The target was a transferase from Alphaproteobacteria.

Target sequence: MGENSVILEECTVQPYARLGVGTILWSKVHIGHHAQVGDFCFFASFCGIAGNARVGDCTFFGGQSGLVDNLGVGSNCIVGAGTILTENVPDGALAVSRGVRIVPNGARRFARTLLG

Starting minibinder: GEITAEEVDGMSFEELMKAMSKLVRKLKSRKEAEEFNEAFDKAVEDAVDSDDYEKTLKAMKKAIKKFMKAQ

Computed backbone of the complex, before any changes:
């Protein structure tokens, strides 16, 4: 654990995860197993960093944002609230969601595909 | 030492993140922490739709200064 890290209530930090100096986890943040998080990051409430993920230094994750398994986000990044990252993000990037995709009746079509 | 509003205006993103860590460590209650997080996250969220890193940084600075003033 890095010096001066702050971890608020109901966070999960799984085995072998590392948090750098001064990094802040707000309420209900999940840091997955073997994740490597640098110094002076800020994770707003409900963020999820999956297993073996990597985050550089001085990176901000907005509320309910996340990073999937085995991917990396660089240093000095800003990840917008509600953004789930499914690809690597280079240093200094602004990563944001562009909205949602709504497929009417898609759940019924998906269920038929699984059965077929 | 204490951080001034003028100092915040001149910070790089890296400096701001370090300053934010200092400010958060001074919070005295769960309620203060939640209020900080909600206000700051909303300010950033409102700015990120611009697709402009510098505008988002400016919004973060504004949120931090507002929080400092409310102390």

All structures and binding outcomes here were predicted by computer, not measured.

## Step 1: E14S, A33M

Binder E14, in helix 2, touched target C58, while A33, in helix 3, lay against target W26. Predicted affinity after E14S and A33M improved over the start, and both were kept.

S14 still touched target C58, and M33 reached target L8 as well as W26. That extra hydrophobic coverage may have outweighed the loss of binder D41's hydrogen bond to the target G63 backbone, though neither substitution was tested alone.

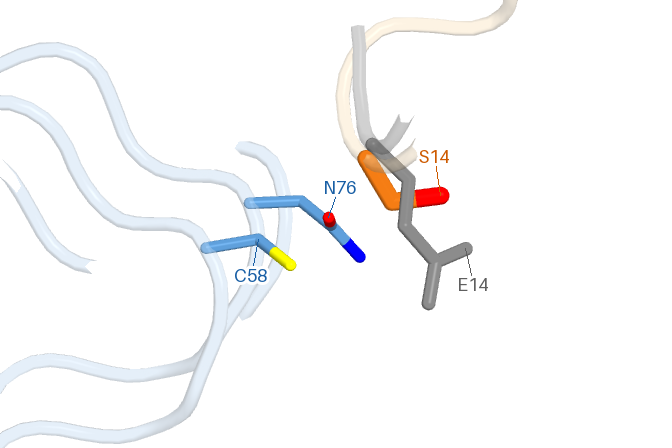
E14S beside target C58 and N76, with the old side chain gray, the new one orange and target residues blue. These views use one predicted model apiece and draw its polar contacts as dashes; the discussion ignores those that don't recur across predictions.

## Step 2: M20I, N37E

Binder M20 rested on target F42, and N37 on target W26. The variant's modelled affinity was higher than that of the best design so far, which it replaced.

I20 kept the F42 contact. E37 stayed against target W26 and added hydrogen bonds to it and to target S45. A carboxylate can accept bonds from both an indole and a hydroxyl, a plausible source of the pair's gain.

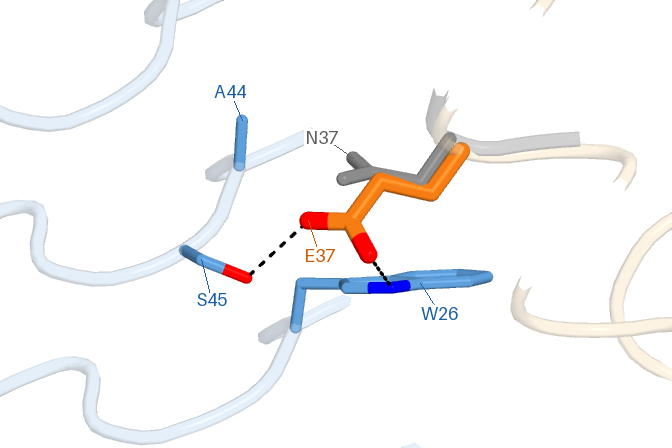
N37E with target W26, A44 and S45.

## Step 3: S21N, E34Y, D51E, E54D

Binder S21 hydrogen-bonded to the target G22 backbone and touched target F40, and loop residue D51 formed a salt bridge with target R98. E34 and E54 had no lasting contacts. Swapping in all four gave a stronger predicted binder, which was carried forward.

N21 bonded to the backbones of target N4 and G22, and Y34 lay against target E9 and bonded to it. E51 lost the salt bridge, and D54 stayed unengaged. Binder E37 and D41 also gained bonds to the target backbone, so a broader polar network probably helped.

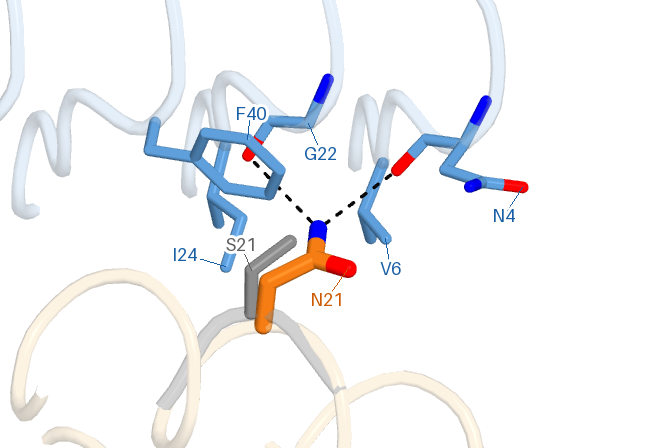
S21N among target N4, V6, G22, I24 and F40.

## Step 4: R25I, M33P

Binder R25 bonded to target N4 and touched V6, while M33 covered target L8 and W26. For predicted binding, R25I with M33P was detrimental, and the pair was dropped.

I25 merely touched N4, and P33 reached only W26. Shorter reach probably contributed, and proline may also have strained helix 3.

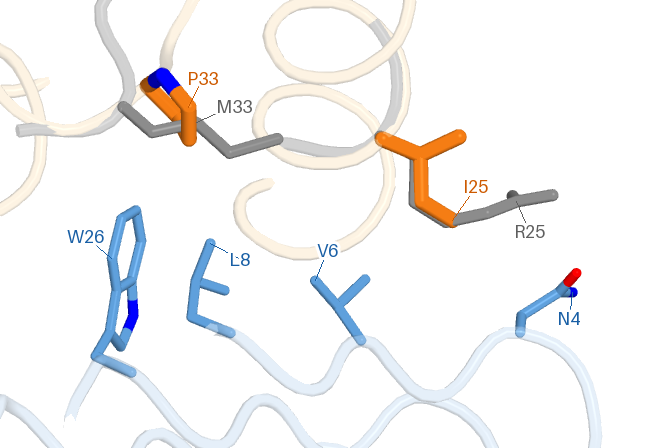
R25I and M33P with target N4, V6, L8 and W26.

## Step 5: V44M, D52F, Y53W, T56V

Binder V44 touched target F60, D52 grazed target L94, and T56 met target I78. Y53 bonded to the target N76 backbone and lay across I78, G92, A93 and L94. The set seemed to hurt modelled binding badly and was discarded.

M44 lost steady contact, and W53 retained only I78 and L94, without the hydrogen bond. F52 still just grazed L94, which V56 now also reached. The losses at binder positions 44 and 53 were the likeliest causes.

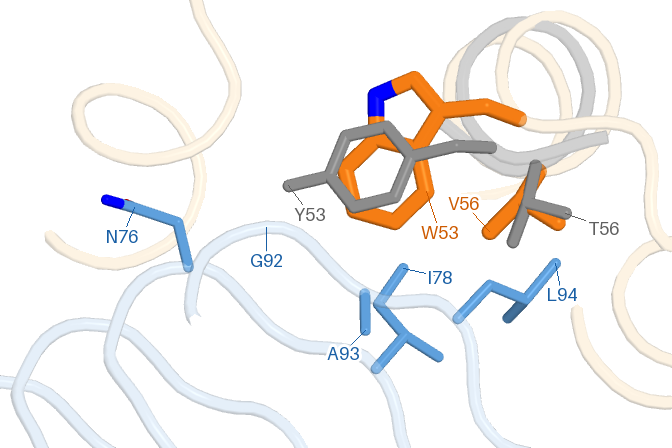
Y53W and T56V with target N76, I78, G92, A93 and L94.

## Step 6: M17F, Y34N, D41E, E51V

Binder M17 nestled among target C41, F42, C58 and F60. Y34 bonded to target E9 and D41 to the target G63 backbone, while E51 skimmed target L94 and V96. Computed affinity after these substitutions was greatly reduced, and none was kept.

F17 traded target C41 and F42 for F40 and T59, and N34 disengaged. E41 touched target A44 in place of the backbone bond, and V51 met target V96. A rigid ring may have fitted worse than flexible methionine, with the lost hydrogen bonds adding to the cost.

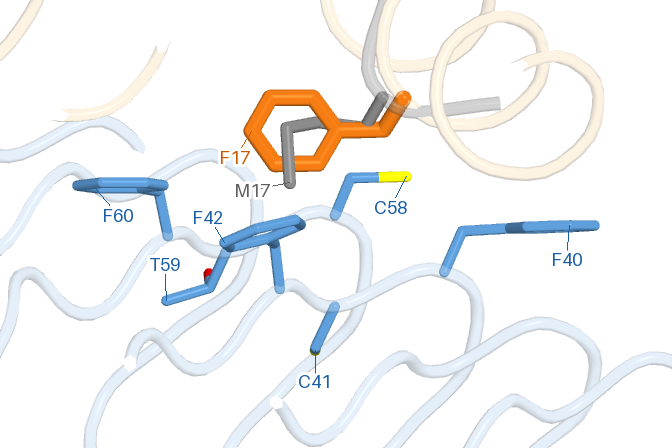
M17F with target F40, C41, F42, C58, T59 and F60.

## Step 7: E37L, F40W, D41Q, M60Y

Binder E37 touched target W26 and A44 and bonded to the side chain and backbone of S45. Binder F40 and M60 met target F60, and D41 bonded to target G63. This variant's expected affinity was far lower than that of the best design so far, which stood.

L37 touched target W26 and F42 but could not bond to S45. Q41 kept its bond, while W40 and Y60 added target F42 and I78, respectively. Lost polar anchoring or crowding around target F60 could explain the drop.

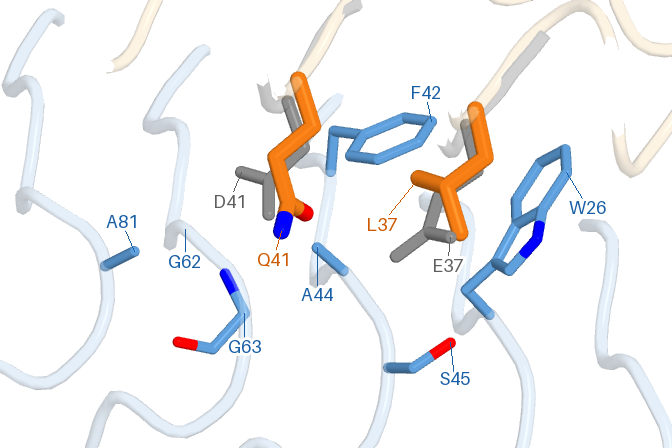
E37L and D41Q with target W26, F42, A44, S45, G62, G63 and A81.

## Step 8: F13Q, K18S, M33N, M60A

Binder F13 lay against target N76 and I78, K18 against target F40, M33 against target L8 and W26, and M60 against target F60. The replacements left a much weaker predicted binder and were rejected.

The binder could not be placed reliably, so its new contacts were unknown. Removing so much nonpolar surface at once probably undermined the interface.

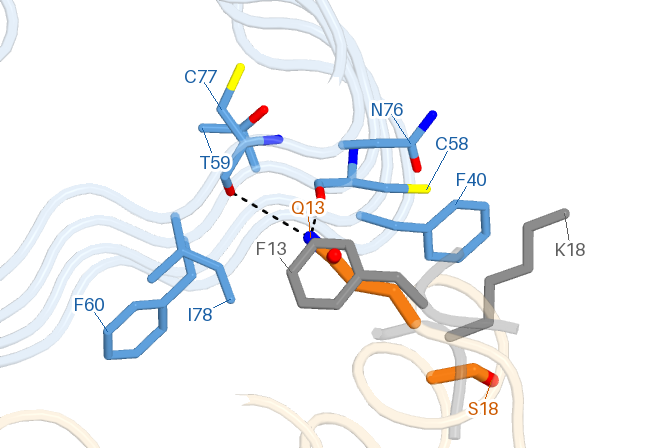
F13Q and K18S with target F40, C58, T59, F60, N76, C77 and I78.

## Step 9: V24L, E37I

Binder V24 sat among target V6, I24 and W26, and E37 bonded to target S45 beside W26 and A44. As far as modelled binding went, the pair was detrimental and was not retained.

L24 touched only target I24. I37 met target W26 and F42 without the S45 bonds, and binder M33 slipped off target L8. Both a poorer fit for leucine and the missing carboxylate may have mattered.

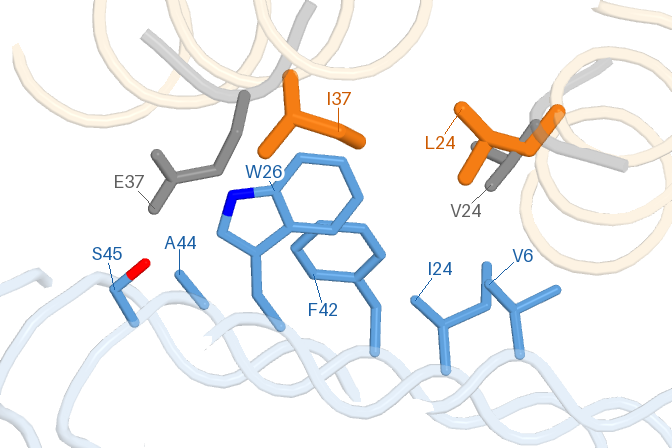
E37I and V24L with target V6, I24, W26, F42, A44 and S45.

## Step 10: V24I, F40N

Binder V24 touched target V6, I24 and W26, and binder F40 leaned on target F60. The substitutions appeared to hurt predicted binding and were set aside.

The new isoleucine kept valine's partners and added target F42, which binder I20 no longer reached. N40 still touched target F60, but a small polar amide was probably a poor replacement for a ring against this aromatic surface.

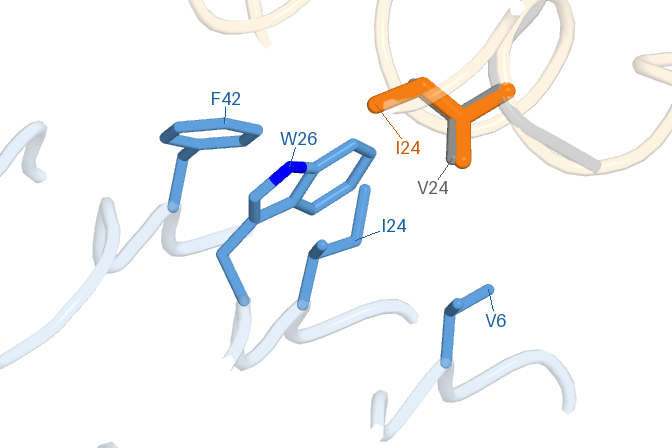
V24I with target V6, I24, W26 and F42.

## Step 11: N21Q, E37R

Binder N21 bonded to the target backbone at N4 and G22, and E37 bonded to target S45. Predicted affinity after N21Q and E37R was reduced, so neither was adopted.

Q21 kept the N4 bond but lost the one to G22, and R37 only brushed target W26 and S45. Binder Y34 also let go of target E9. The longer amide and reversed charge seemingly disrupted the polar network.

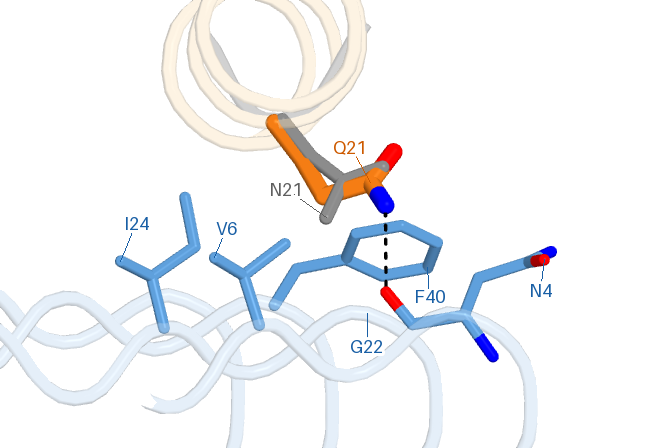
N21Q with target N4, V6, G22, I24 and F40.

## Step 12: K18W, F40Y

Binder K18 lay along target F40, and binder F40 met target F60. The variant's computed affinity was far below that of the best design so far, and it was discarded.

Both new rings kept the same partners, so the contacts did not explain so large a fall. A buried tyrosine hydroxyl or tryptophan's bulk may have been costly.

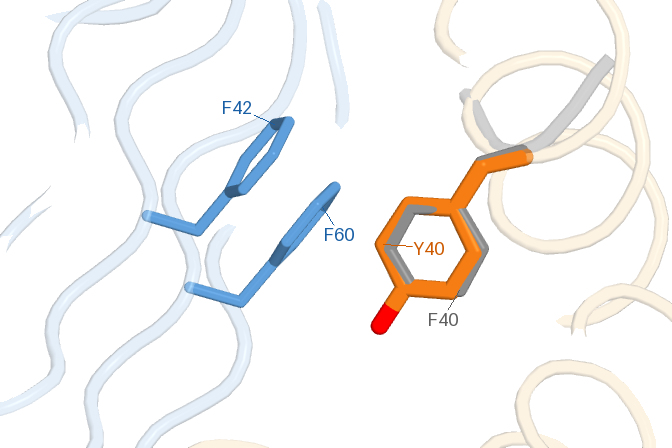
Binder F40Y beside target F42 and F60.

## Step 13: F36E, V44L

Binder F36 spanned target W26 and F42, and V44 touched target F60. Swapping in F36E and V44L left a far weaker binder in the prediction, and both were dropped.

E36 made no lasting contact, whereas L44 reached target F42 as well as F60. Replacing a ring with a charge beside an aromatic patch was the likelier cause.

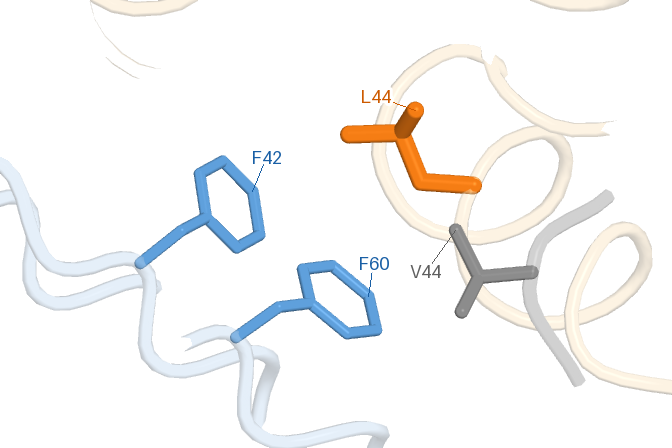
V44L with target F42 and F60, the old binder laid onto the new pose.

## Step 14: K18R, D41S

Binder K18 touched target F40, and D41 bonded to the target G63 backbone. For predicted binding, the pair was roughly neutral, and the best design so far stayed in place.

R18 kept the contact with target F40, presumably through a lysine-like aliphatic stem. S41 lost the bond and only grazed target A44, suggesting that this bond contributed little.

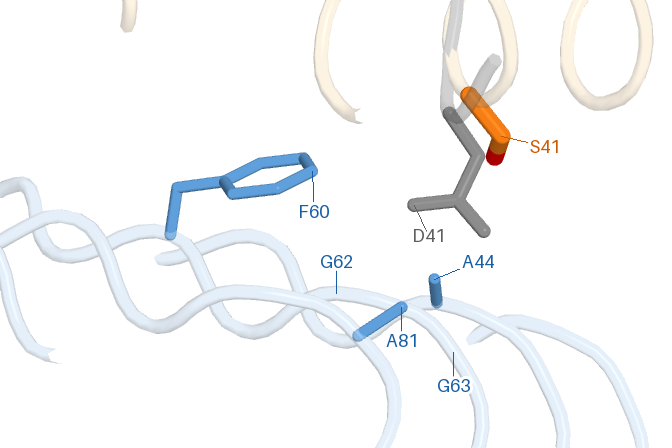
D41S with target A44, F60, G62, G63 and A81.

## Step 15: L27M, E45S

Binder loop residue L27 had no stable target contact, and E45 bonded to the target A81 backbone. The pair seemed to help modelled binding and was carried forward.

M27 remained unengaged, and the new serine hardly reached A81. Elsewhere, binder F13, D41 and V48 gained contacts with target C77, G62 and G80, respectively. A smaller side chain may have let helix 3 settle closer, although an indirect effect of M27 was also possible.

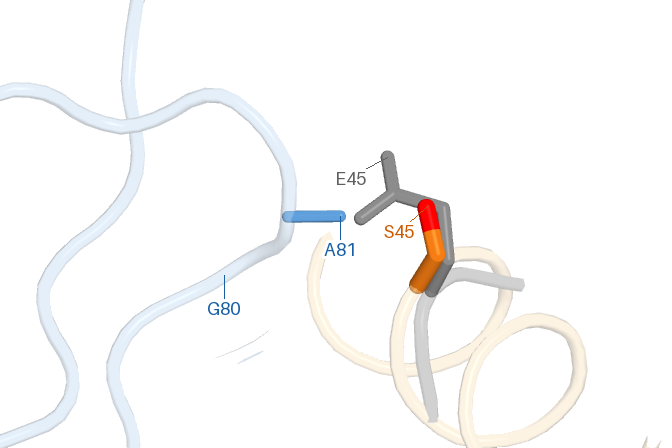
E45S beside target G80 and A81.

## Step 16: M17F, N21M, F36I, E51Y

Binder M17 touched target C41, F42, C58 and F60, and N21 bonded to target N4 and G22. F36 covered target W26 and F42, while E51 skimmed target L94 and V96. Expected affinity after the substitutions fell sharply, and none was kept.

F17 added target F40 and T59, and Y51 rested on target V96. However, M21 lacked the backbone bonds and I36 lost target F42. Those losses probably contributed, and the ring at position 17 may have fitted poorly despite its wider contacts.

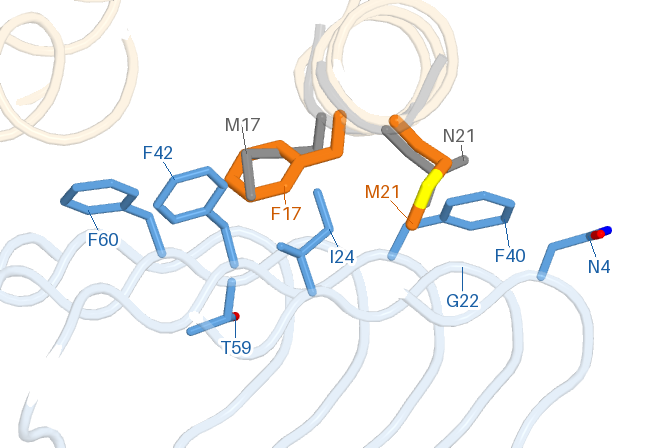
M17F and N21M with target N4, G22, I24, F40, F42, T59 and F60.

## Step 17: D41N, Y53F

Binder D41 touched target G62 and bonded to the G63 backbone. Y53 bonded to the target N76 backbone and covered I78, G92 and A93. The variant's predicted affinity was about the same as that of the best design so far, which was retained.

N41 kept the G63 bond. F53 lost its hydrogen bond but touched the same residues, suggesting that the ring mattered more than the hydroxyl.

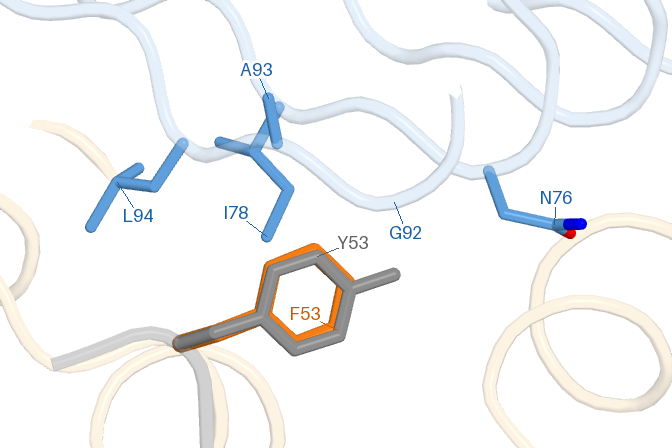
Y53F with target N76, I78, G92, A93 and L94.

## Step 18: R25K, E37W

Binder R25 lay along target N4 and V6, and E37 touched target W26 and bonded to target S45. Swapping in R25K and E37W gave a weaker modelled binder, which was rejected.

K25 bonded to N4 but lost V6. W37 spread over target W26, F42, A44 and F60 without bonding to S45. The broader nonpolar contact apparently did not make up for these losses.

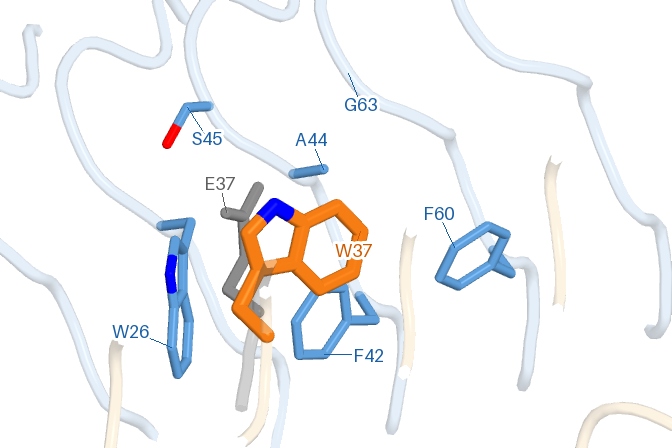
E37W with target W26, F42, A44, S45, F60 and G63.

## What the predictions favored

The best design overall came from step 15 and was predicted to bind far better than the start. It carried E14S, M20I, S21N, L27M, A33M, E34Y, N37E, E45S, D51E and E54D.

Final sequence: GEITAEEVDGMSFSELMKAINKLVRKMKSRKEMYEFEEAFDKAVSDAVDSEDYDKTLKAMKKAIKKFMKAQ

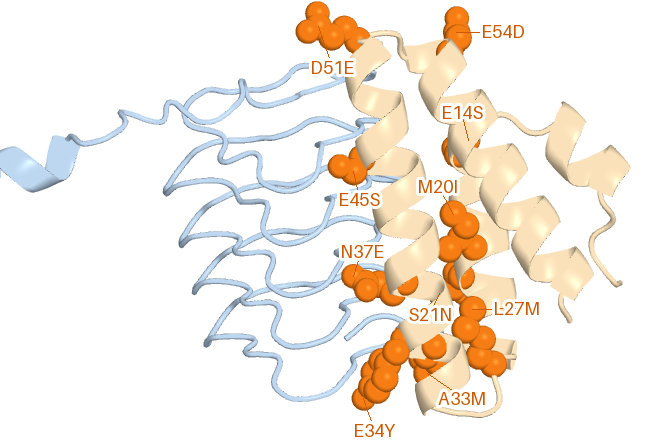
The final complex, with the target pale blue, the binder pale orange and side chains that differ from the start as orange spheres.

Substitutions always came in groups, so preferences at single positions remained inferences. The predictions favored a closely fitted hydrophobic face over target W26, F42, F60 and I78. On the binder, this meant phenylalanine at 13, 36 and 40, methionine at 17, 33 and 60, compact branched residues at 20, 24 and 44, and tyrosine or phenylalanine at 53.

Around that face, they favored polar residues of suitable length: binder N21 for the target N4 and G22 backbone, Y34 for target E9, and E37 for target S45. Small serines suited binder positions 14 and 45, position 41 tolerated serine or asparagine, and 18 tolerated arginine.

The predictions disfavored designs that put polar residues in the hydrophobic face, larger side chains at binder positions 17, 24, 40, 44 or 53, or proline at 33. Every variant that replaced binder N21 or E37 also fared worse, even when it gained nonpolar contacts.